# Recognition of a Hymenobacter helix-turn-helix protein by a nanobody

The target is a helix-turn-helix domain-containing protein from Hymenobacter, and the sequence used here may represent a single domain of it.

Target sequence: MPEIASEISKQRLRLGLTQQETADLSNVSVRLLRELEAGRANPGLRQLKKIADTLNLTLLLVPKTDEATGS

Starting nanobody (VHH): QVQLVESGGGLVQAGGSLRLSCAASGFTDNILLMRWYRQAPGKEREWVAAINLIRGSTYYADSVKGRFTISRDNAKNTVYLQMNSLKPEDTAVYYCNVFQRYRSGSYASYWGQGTQVTVSA

Here is the predicted structure of the unmutated complex.
């Protein structure tokens, strides 16, 4: 999950939060958050949603299309 | 209007103790975190300690673990930093920081003016 790990890390840094603060606000372990940001974790969807909510991120499922995305 | 007032700084000999206070007023929403940072001359501001005001959890930088304790007044938006076994390396301006989330989901961070701590050898 390198794309998700990168987005989590970027948003956390943008907000000025430490991993310890983020994990506590999310009610997850700091180890889980560290492993997730390092790309080594496979968290459950519920845990990922808790982290995303803390970071003001939305998890979405987007249908694929046959056309290239455009502006 | 939002205000953060630090107090309790001063001059102390190495091995001594000081207690810093930070009083927050004018905040209309719940505060998530109150934190202490410090900045020595010629250095970048560094994080020292934090308390989660919702859960009561506390966190410390490795350089201050076992020597500093962050705590809160149960009835107020006031936090304390008890600094024991002070070292000359702890000399810095200490800043209080409030981290807050609005209902919109946006975040804001607020800083105090700082209080000087000087630890002599």
């Amino acid at each position: 999950m390198p794309e998700i790990a990168s987005e989590i890390s970027k948003q956390r840094l943008r907000l000025g939060l430490t991993q310890q603060e983020t994990a506590d606000l999310s009610n997850v372990s700091v180890r889980l958050l560290r492993e997730l940001e390092a790309g080594r974790a496979n968290p459950g969807l519920r845990q990922l949603k808790k982290i995303a909510d803390t970071l003001n991120l939305t998890l979405l499922l987007v249908p694929k299309t046959d056309e290239a995305t455009g502006s | 209007q939002v205000q953060l007032v630090e107090s309790g700084g001063g001059l102390v000999q190495a091995g001594g103790s000081l207690r810093l206070s930070c009083a927050a007023s004018g905040f209309t929403d719940n505060i998530l975190l109150m934190r202490w940072y410090r900045q020595a001359p010629g250095k970048e501001r560094e994080w020292v300690a934090a308390i989660n005001l919702i859960r009561g959890s506390t966190y410390y930088a490795d350089s201050v673990k076992g020597r500093f304790t962050i705590s809160r007044d149960n009835a107020k938006n006031t936090v304390y930093l008890q600094m024991n076994s002070l070292k000359p390396e702890d000399t810095a301006v200490y800043y209080c920081n409030v981290f807050q989330r609005y209902r919109s989901g946006s975040y804001a961070s607020y800083w105090g003016q700082g209080t000087q701590v000087t630890v002599s050898a």

The site centres on a helical stretch of the target bearing Gln20, the acidic Glu21 and Asp24, and Leu25. Beside it lie Leu15 and the loop residues Gly16 and Leu17, and a separate segment contributes Thr54 and Asn56. Numbering is sequential along each chain and follows no antibody scheme.

In the starting design, the binder's CDR1 loop meets target Glu21 and Gly16, CDR2 gathers around Asp24, and CDR3 covers Leu15 and Leu17 and reaches Asn56. The structures are computed, and every change in binding described here is a prediction rather than a measurement. Each variant is built on and compared with the baseline, the best design up to that point.

1. The first variant changes binder leucine 33 to glutamine, tyrosine 59 to phenylalanine and phenylalanine 99 to glutamine. Leu33 in CDR1 rests against target Glu21, and Phe99 in CDR3 against Leu15 and Leu17. Tyr59 in CDR2 lies on target Gln20 and Asp24, hydrogen-bonding to the latter. The variant scores below the baseline and has no reliable pose. Losing a hydroxyl and making nonpolar side chains polar could both contribute.

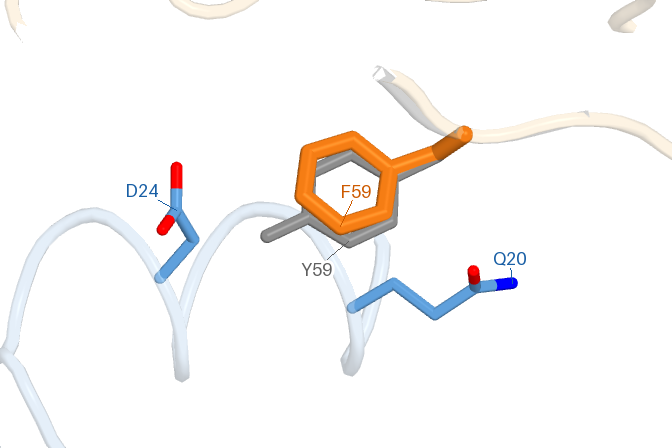
Tyrosine 59 to phenylalanine, overlaid on the earlier pose, with the old side chain gray, the new one orange and target Gln20 and Asp24 blue. The close-ups each come from a single predicted structure, whose polar contacts are dashed; the text goes by what most predictions agree on, which may be fewer bonds.

2. Binder asparagine 52 to phenylalanine is paired with phenylalanine 99 to tyrosine. Asn52, in CDR2, hydrogen-bonds to target Asp24, while Phe99 covers Leu15 and Leu17. The pair is expected to reduce affinity, and the binding geometry is uncertain. A phenyl ring cannot replace the amide as a donor, and the added hydroxyl may sit poorly among leucines.

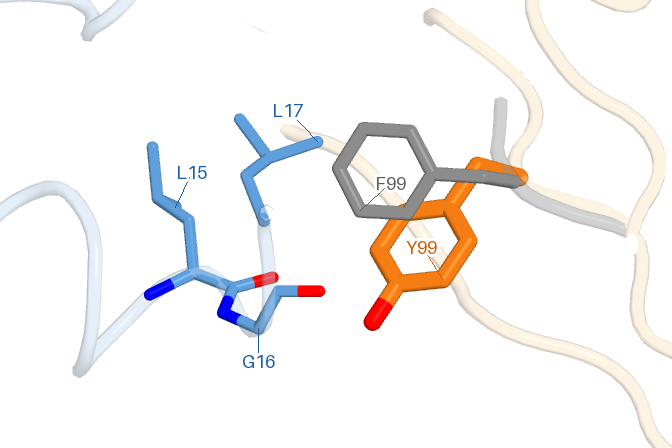
Phenylalanine 99 to tyrosine, overlaid on the earlier pose beside target Leu15, Gly16 and Leu17.

3. The mutations are leucine 33 to aspartate and tyrosine 107 to serine. Binder Leu33 touches target Glu21, and Tyr107 in CDR3 lies against Leu15 while hydrogen-bonding to the Thr54 backbone. This variant scores far below the baseline and cannot be placed with confidence. Charge repulsion from Glu21 and loss of the ring over Leu15 are both plausible causes.

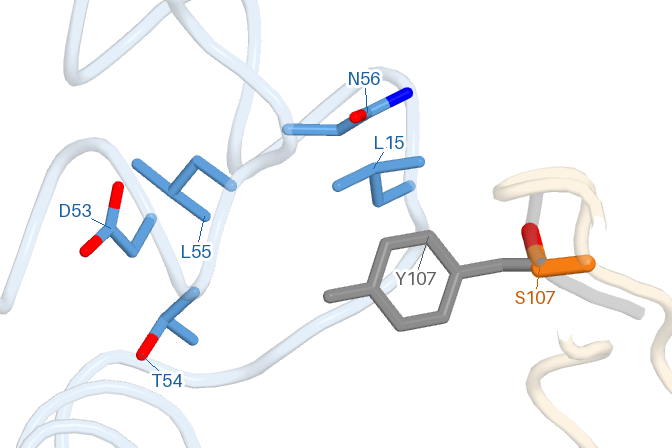
Tyrosine 107 to serine, overlaid on the earlier pose near target Leu15, Thr54 and Asn56.

4. This variant takes binder leucine 33 to isoleucine, tyrosine 59 to threonine and glycine 105 to histidine. Leu33 contacts target Glu21, Tyr59 contacts Gln20 and Asp24, and Gly105 in CDR3 bonds through its backbone to Asn56. Affinity is expected to be reduced. No dependable pose is available to explain why, although threonine may be too short to reach Asp24.

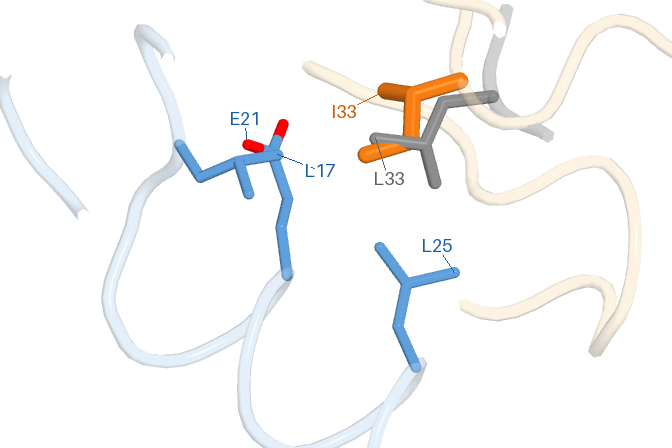
Leucine 33 to isoleucine, with target Leu17, Glu21 and Leu25.

5. Binder tyrosine 59 to histidine accompanies glycine 105 to glutamine. The tyrosine lies across target Gln20 and Asp24, and the glycine backbone bonds to Asn56. The variant scores far above the starting design and becomes the baseline. His59 and Gln105 keep their predecessors' contacts, including the hydrogen bond to Asp24. Elsewhere, binder Leu33 now meets target Leu25, framework Trp47 meets Glu21, and the Tyr60 backbone bonds to Gln20, while binder Arg55 loses its packing against Asp24. The smaller ring may let the surfaces settle together, but neither mutation can be credited alone.

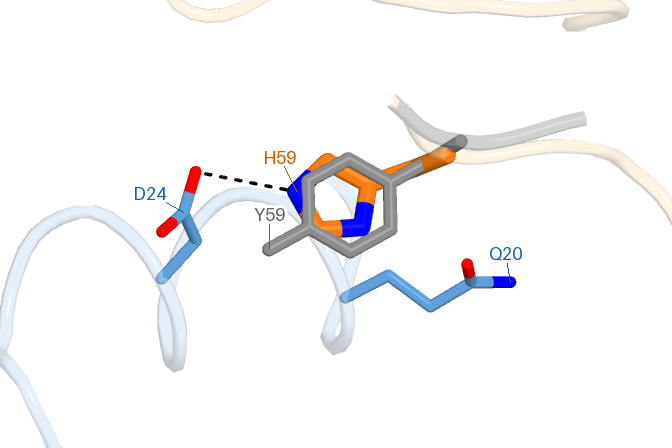
Tyrosine 59 to histidine, with target Gln20 and Asp24.

6. A single mutation takes binder tyrosine 107 to aspartate. In the baseline its ring touches target Leu15 and Asn56, and it hydrogen-bonds to the Thr54 backbone. The change is expected to reduce affinity greatly, and no trustworthy pose emerges. A short, charged side chain is probably a poor partner for the nonpolar Leu15.

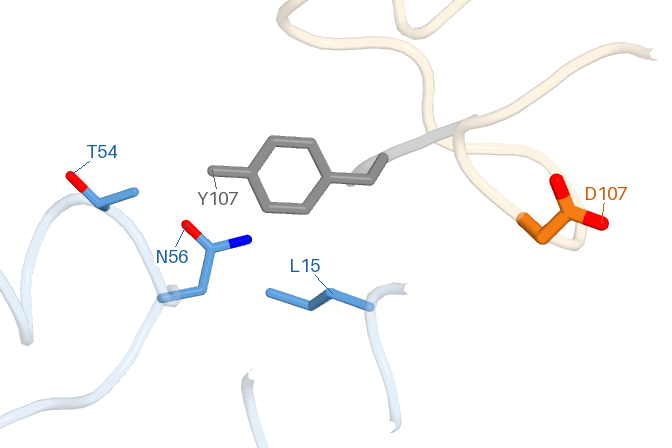
Tyrosine 107 to aspartate, overlaid on the earlier pose with target Leu15, Thr54 and Asn56.

7. Binder tyrosine 107 to phenylalanine removes only the hydroxyl from the residue that meets target Leu15, Thr54 and Asn56. The variant scores about level with the baseline, which retains tyrosine. Phe107 still lies against Leu15 and Asn56 but makes no bond to Thr54. Taken with the aspartate result, this suggests that the ring supplies most of the value of this position.

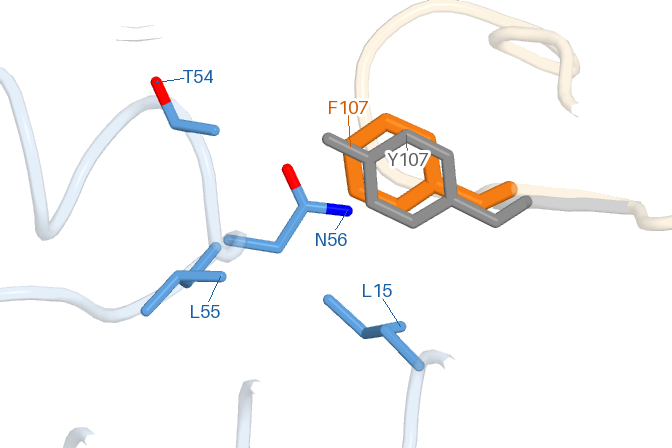
Tyrosine 107 to phenylalanine, with target Leu15, Thr54, Leu55 and Asn56.

8. Arginine 35 to lysine is combined with tyrosine 107 to threonine. Binder Arg35, in CDR1, forms a salt bridge with target Glu21 and a hydrogen bond to the Gly16 backbone, while Tyr107 covers Leu15 and Asn56. The result scores far below the baseline, with its placement unresolved. Lysine keeps the charge but may not span both of arginine's partners. The missing ring at 107 could also account for the whole effect.

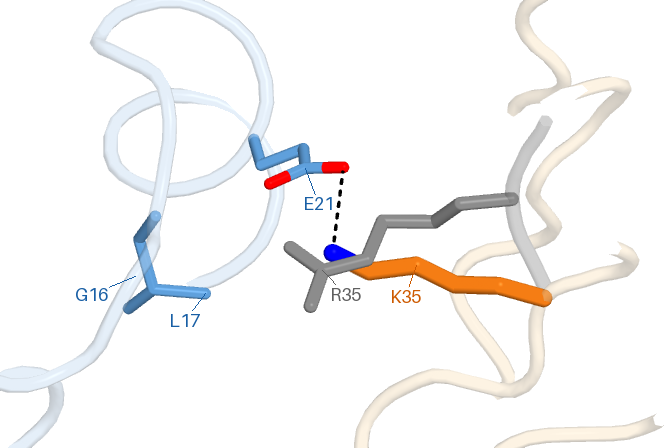
Arginine 35 to lysine, with target Gly16, Leu17 and Glu21.

9. Here the binder changes threonine 28 to isoleucine and phenylalanine 99 to leucine. Thr28, in CDR1, has no persistent contact with the target, and Phe99 rests on target Leu17. A large reduction in affinity is expected, and the model yields no clear pose. Position 99 is the likelier cause, since leucine may not fill the space of a flat ring, but an effect of Ile28 cannot be excluded.

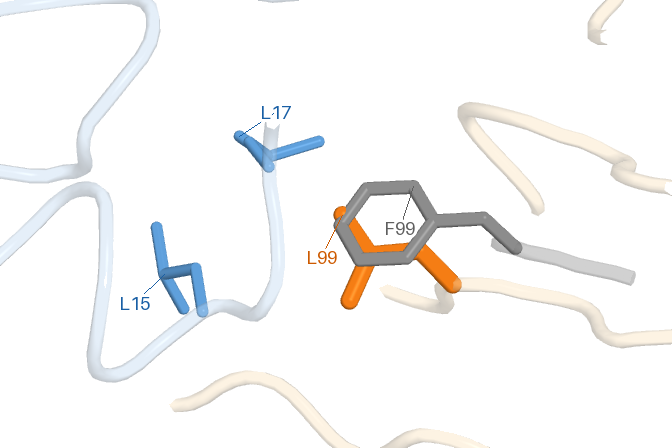
Phenylalanine 99 to leucine, with target Leu15 and Leu17.

10. This variant carries histidine 59 to tyrosine, phenylalanine 99 to leucine and glutamine 105 to glycine. Binder His59 contacts target Gln20 and Asp24, Phe99 contacts Leu17, and the Gln105 backbone bonds to Asn56. It scores far below the baseline. Tyr59 keeps the local contacts, but Leu99 only grazes Leu17 and Gly105 scarcely reaches Asn56. Binder Leu33, Trp47 and Asn52 also lose their packing against target Leu25, Glu21 and Asp24, respectively. The interface appears to loosen, whether from undoing variant 5, from Leu99 or from both.

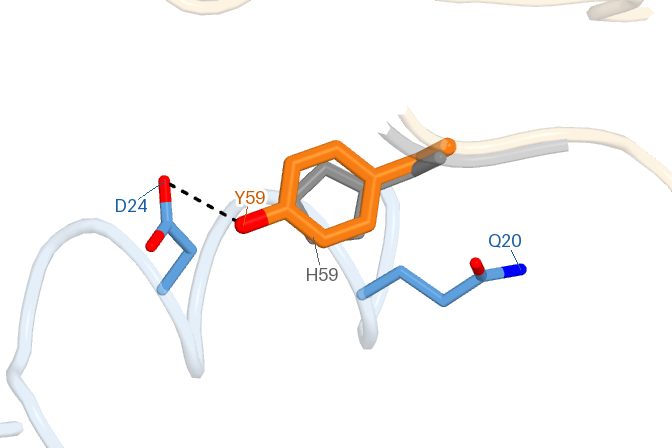
Histidine 59 to tyrosine, with target Gln20 and Asp24.

11. Binder asparagine 52 to arginine replaces an amide that sits against target Asp24 and hydrogen-bonds to it. The mutation is expected to reduce affinity sharply, and it leaves the pose undetermined. Although the new charge complements the aspartate, arginine is probably too long for a space shared with binder Arg55, Ser57 and His59.

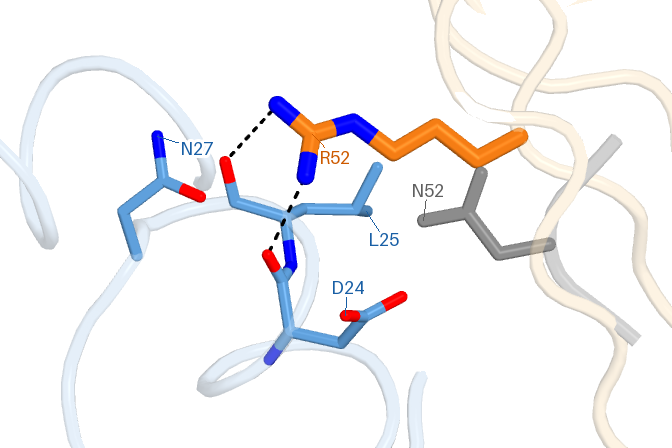
Asparagine 52 to arginine, with target Asp24, Leu25 and Asn27.

12. Binder leucine 53 to valine shortens a CDR2 residue that makes no lasting contact with the target. The variant scores above the baseline and replaces it. Val53 makes no lasting contact either, so the interface does not explain the gain. An influence on the shape of the loop is possible.

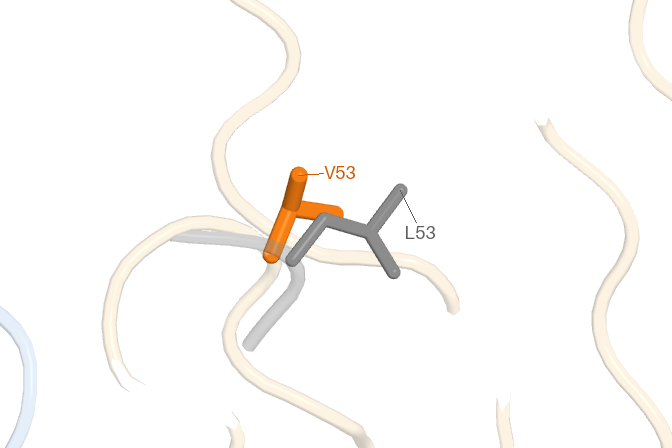
Leucine 53 to valine, with no target residue near enough to be drawn.

13. The mutations are asparagine 52 to serine, glutamine 100 to leucine and glutamine 105 to tyrosine. Binder Asn52 bonds to target Asp24, Gln100 in CDR3 has no regular target partner, and the Gln105 backbone bonds to Asn56. Predicted affinity is essentially unchanged, and the baseline stands. Ser52 only brushes Asp24, Leu100 finds no steady contact, and Tyr105 keeps the backbone bond while also leaning on Asn56. A loss at 52 may offset a gain in CDR3, or all three changes may be nearly neutral.

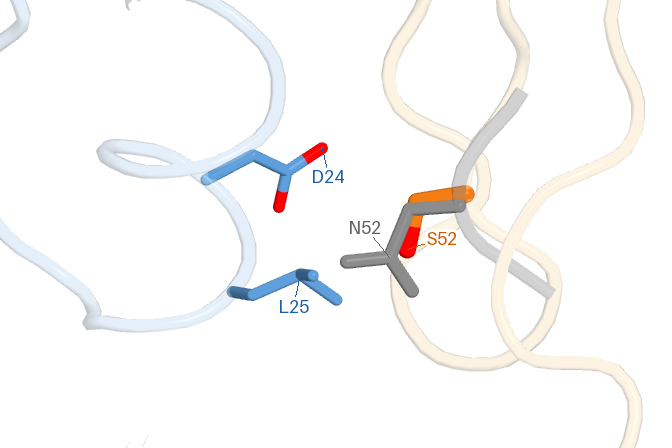
Asparagine 52 to serine, with target Asp24 and Leu25.

14. Within CDR3, glutamine 100 to leucine and glutamine 105 to tyrosine are joined by tyrosine 102 to glutamate. Of these binder residues, only Gln105 consistently engages the target, through its backbone bond to Asn56. The combination is expected to enhance affinity and becomes the baseline. Tyr105 preserves that bond, and neither Leu100 nor Glu102 gains a steady partner, so the contacts offer no clear cause. Comparison with variant 13 suggests that keeping Asn52, adding Glu102 or both make the difference.

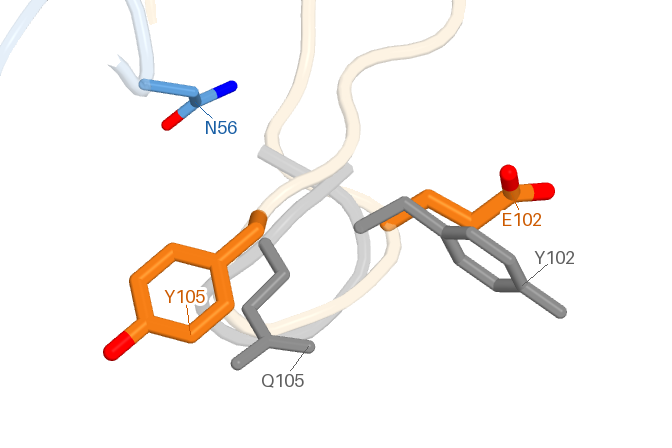
Glutamine 105 to tyrosine and tyrosine 102 to glutamate, with target Asn56.

15. This variant takes histidine 59 to tyrosine, phenylalanine 99 to valine and tyrosine 107 to isoleucine. Binder His59 meets target Gln20 and Asp24, Phe99 meets Leu17, and Tyr107 meets Leu15 and the Thr54 backbone. It scores far below the baseline. The new residues keep those partners except Thr54. Binder Arg35 gains packing against Glu21, but the bond from the Tyr60 backbone to Gln20 disappears. Branched side chains may cover the leucines less well than rings do, and Tyr59 may shift the neighbouring backbone.

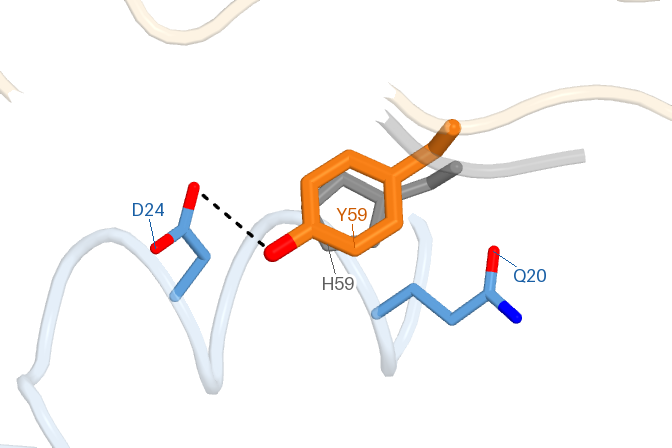
Histidine 59 to tyrosine, beside target Gln20 and Asp24.

16. Binder serine 57 to alanine removes a CDR2 hydroxyl that hydrogen-bonds to target Asp24. The variant scores about the same as the baseline, and serine stays. Ala57 makes only glancing contact with Asp24, and binder Arg55 loses a hydrogen bond to target Asn27. These bonds appear dispensable, perhaps because Asp24 has other donors around it.

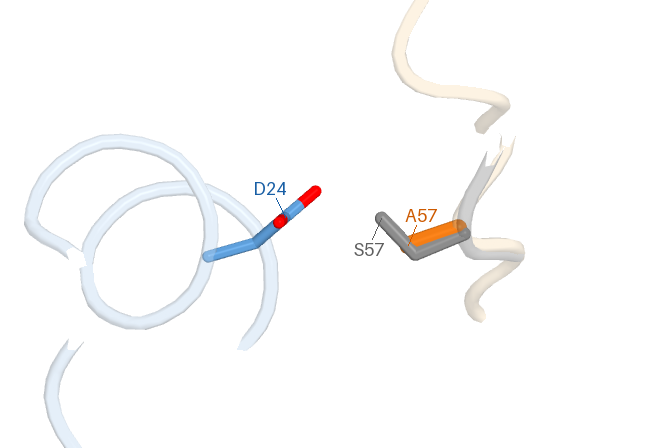
Serine 57 to alanine, with target Asp24.

17. CDR3 receives phenylalanine 99 to tyrosine, serine 106 to aspartate and tyrosine 107 to histidine. Binder Phe99 rests on target Leu17, Ser106 lightly touches Asn56, and Tyr107 contacts Leu15 and the Thr54 backbone. Together the mutations are expected to reduce affinity greatly, and no credible pose is found. Each adds polarity on or near the leucine patch, which probably disfavors its burial, though their effects cannot be separated.

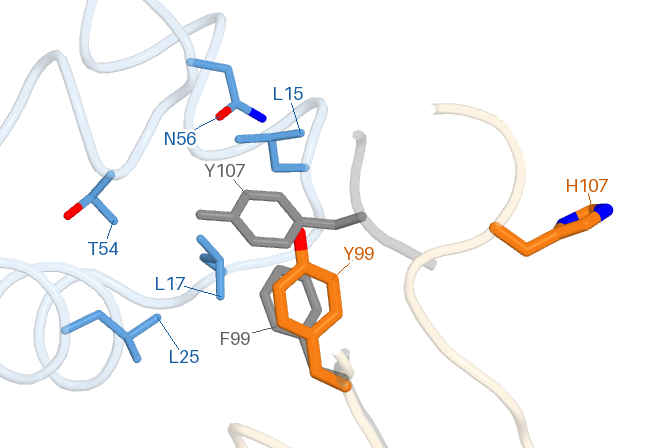
Phenylalanine 99 to tyrosine and tyrosine 107 to histidine, overlaid on the earlier pose with target Leu15, Leu17, Leu25, Thr54 and Asn56.

The best design overall is variant 14, which scores far above the start and has a confidently predicted interface. It carries leucine 53 to valine, tyrosine 59 to histidine, glutamine 100 to leucine, tyrosine 102 to glutamate and glycine 105 to tyrosine.

Final sequence: QVQLVESGGGLVQAGGSLRLSCAASGFTDNILLMRWYRQAPGKEREWVAAINVIRGSTHYADSVKGRFTISRDNAKNTVYLQMNSLKPEDTAVYYCNVFLRERSYSYASYWGQGTQVTVSA

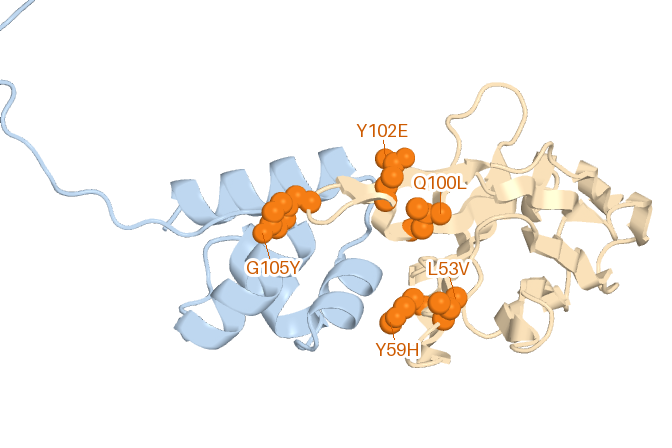
The final complex, with the target pale blue, the binder pale orange and the side chains that differ from the start as orange spheres.

Against this target, the predictions favor largely nonpolar aromatic rings over the leucine patch: binder Phe99 on target Leu17, and tyrosine or phenylalanine at 107 on Leu15. Aspartate at 107 is strongly disfavored. Every variant with another replacement at either position also scores lower, although each contains additional mutations.

Around target Asp24, the predictions favor compact hydrogen-bonding residues, with binder Asn52 and His59 beside the salt bridge from Arg55. Bulk at 52 is best avoided even when the charge is complementary, whereas the hydroxyl at 57 is optional. At target Glu21, the best design retains binder Arg35 together with packing from Leu33, Trp47 and Ala50, none of which is tested alone. Binder position 105 holds target Asn56 through its backbone and accommodates glutamine or tyrosine. With these contacts preserved, positions that do not steadily touch the target are worth varying, as the predicted gain from Val53 shows.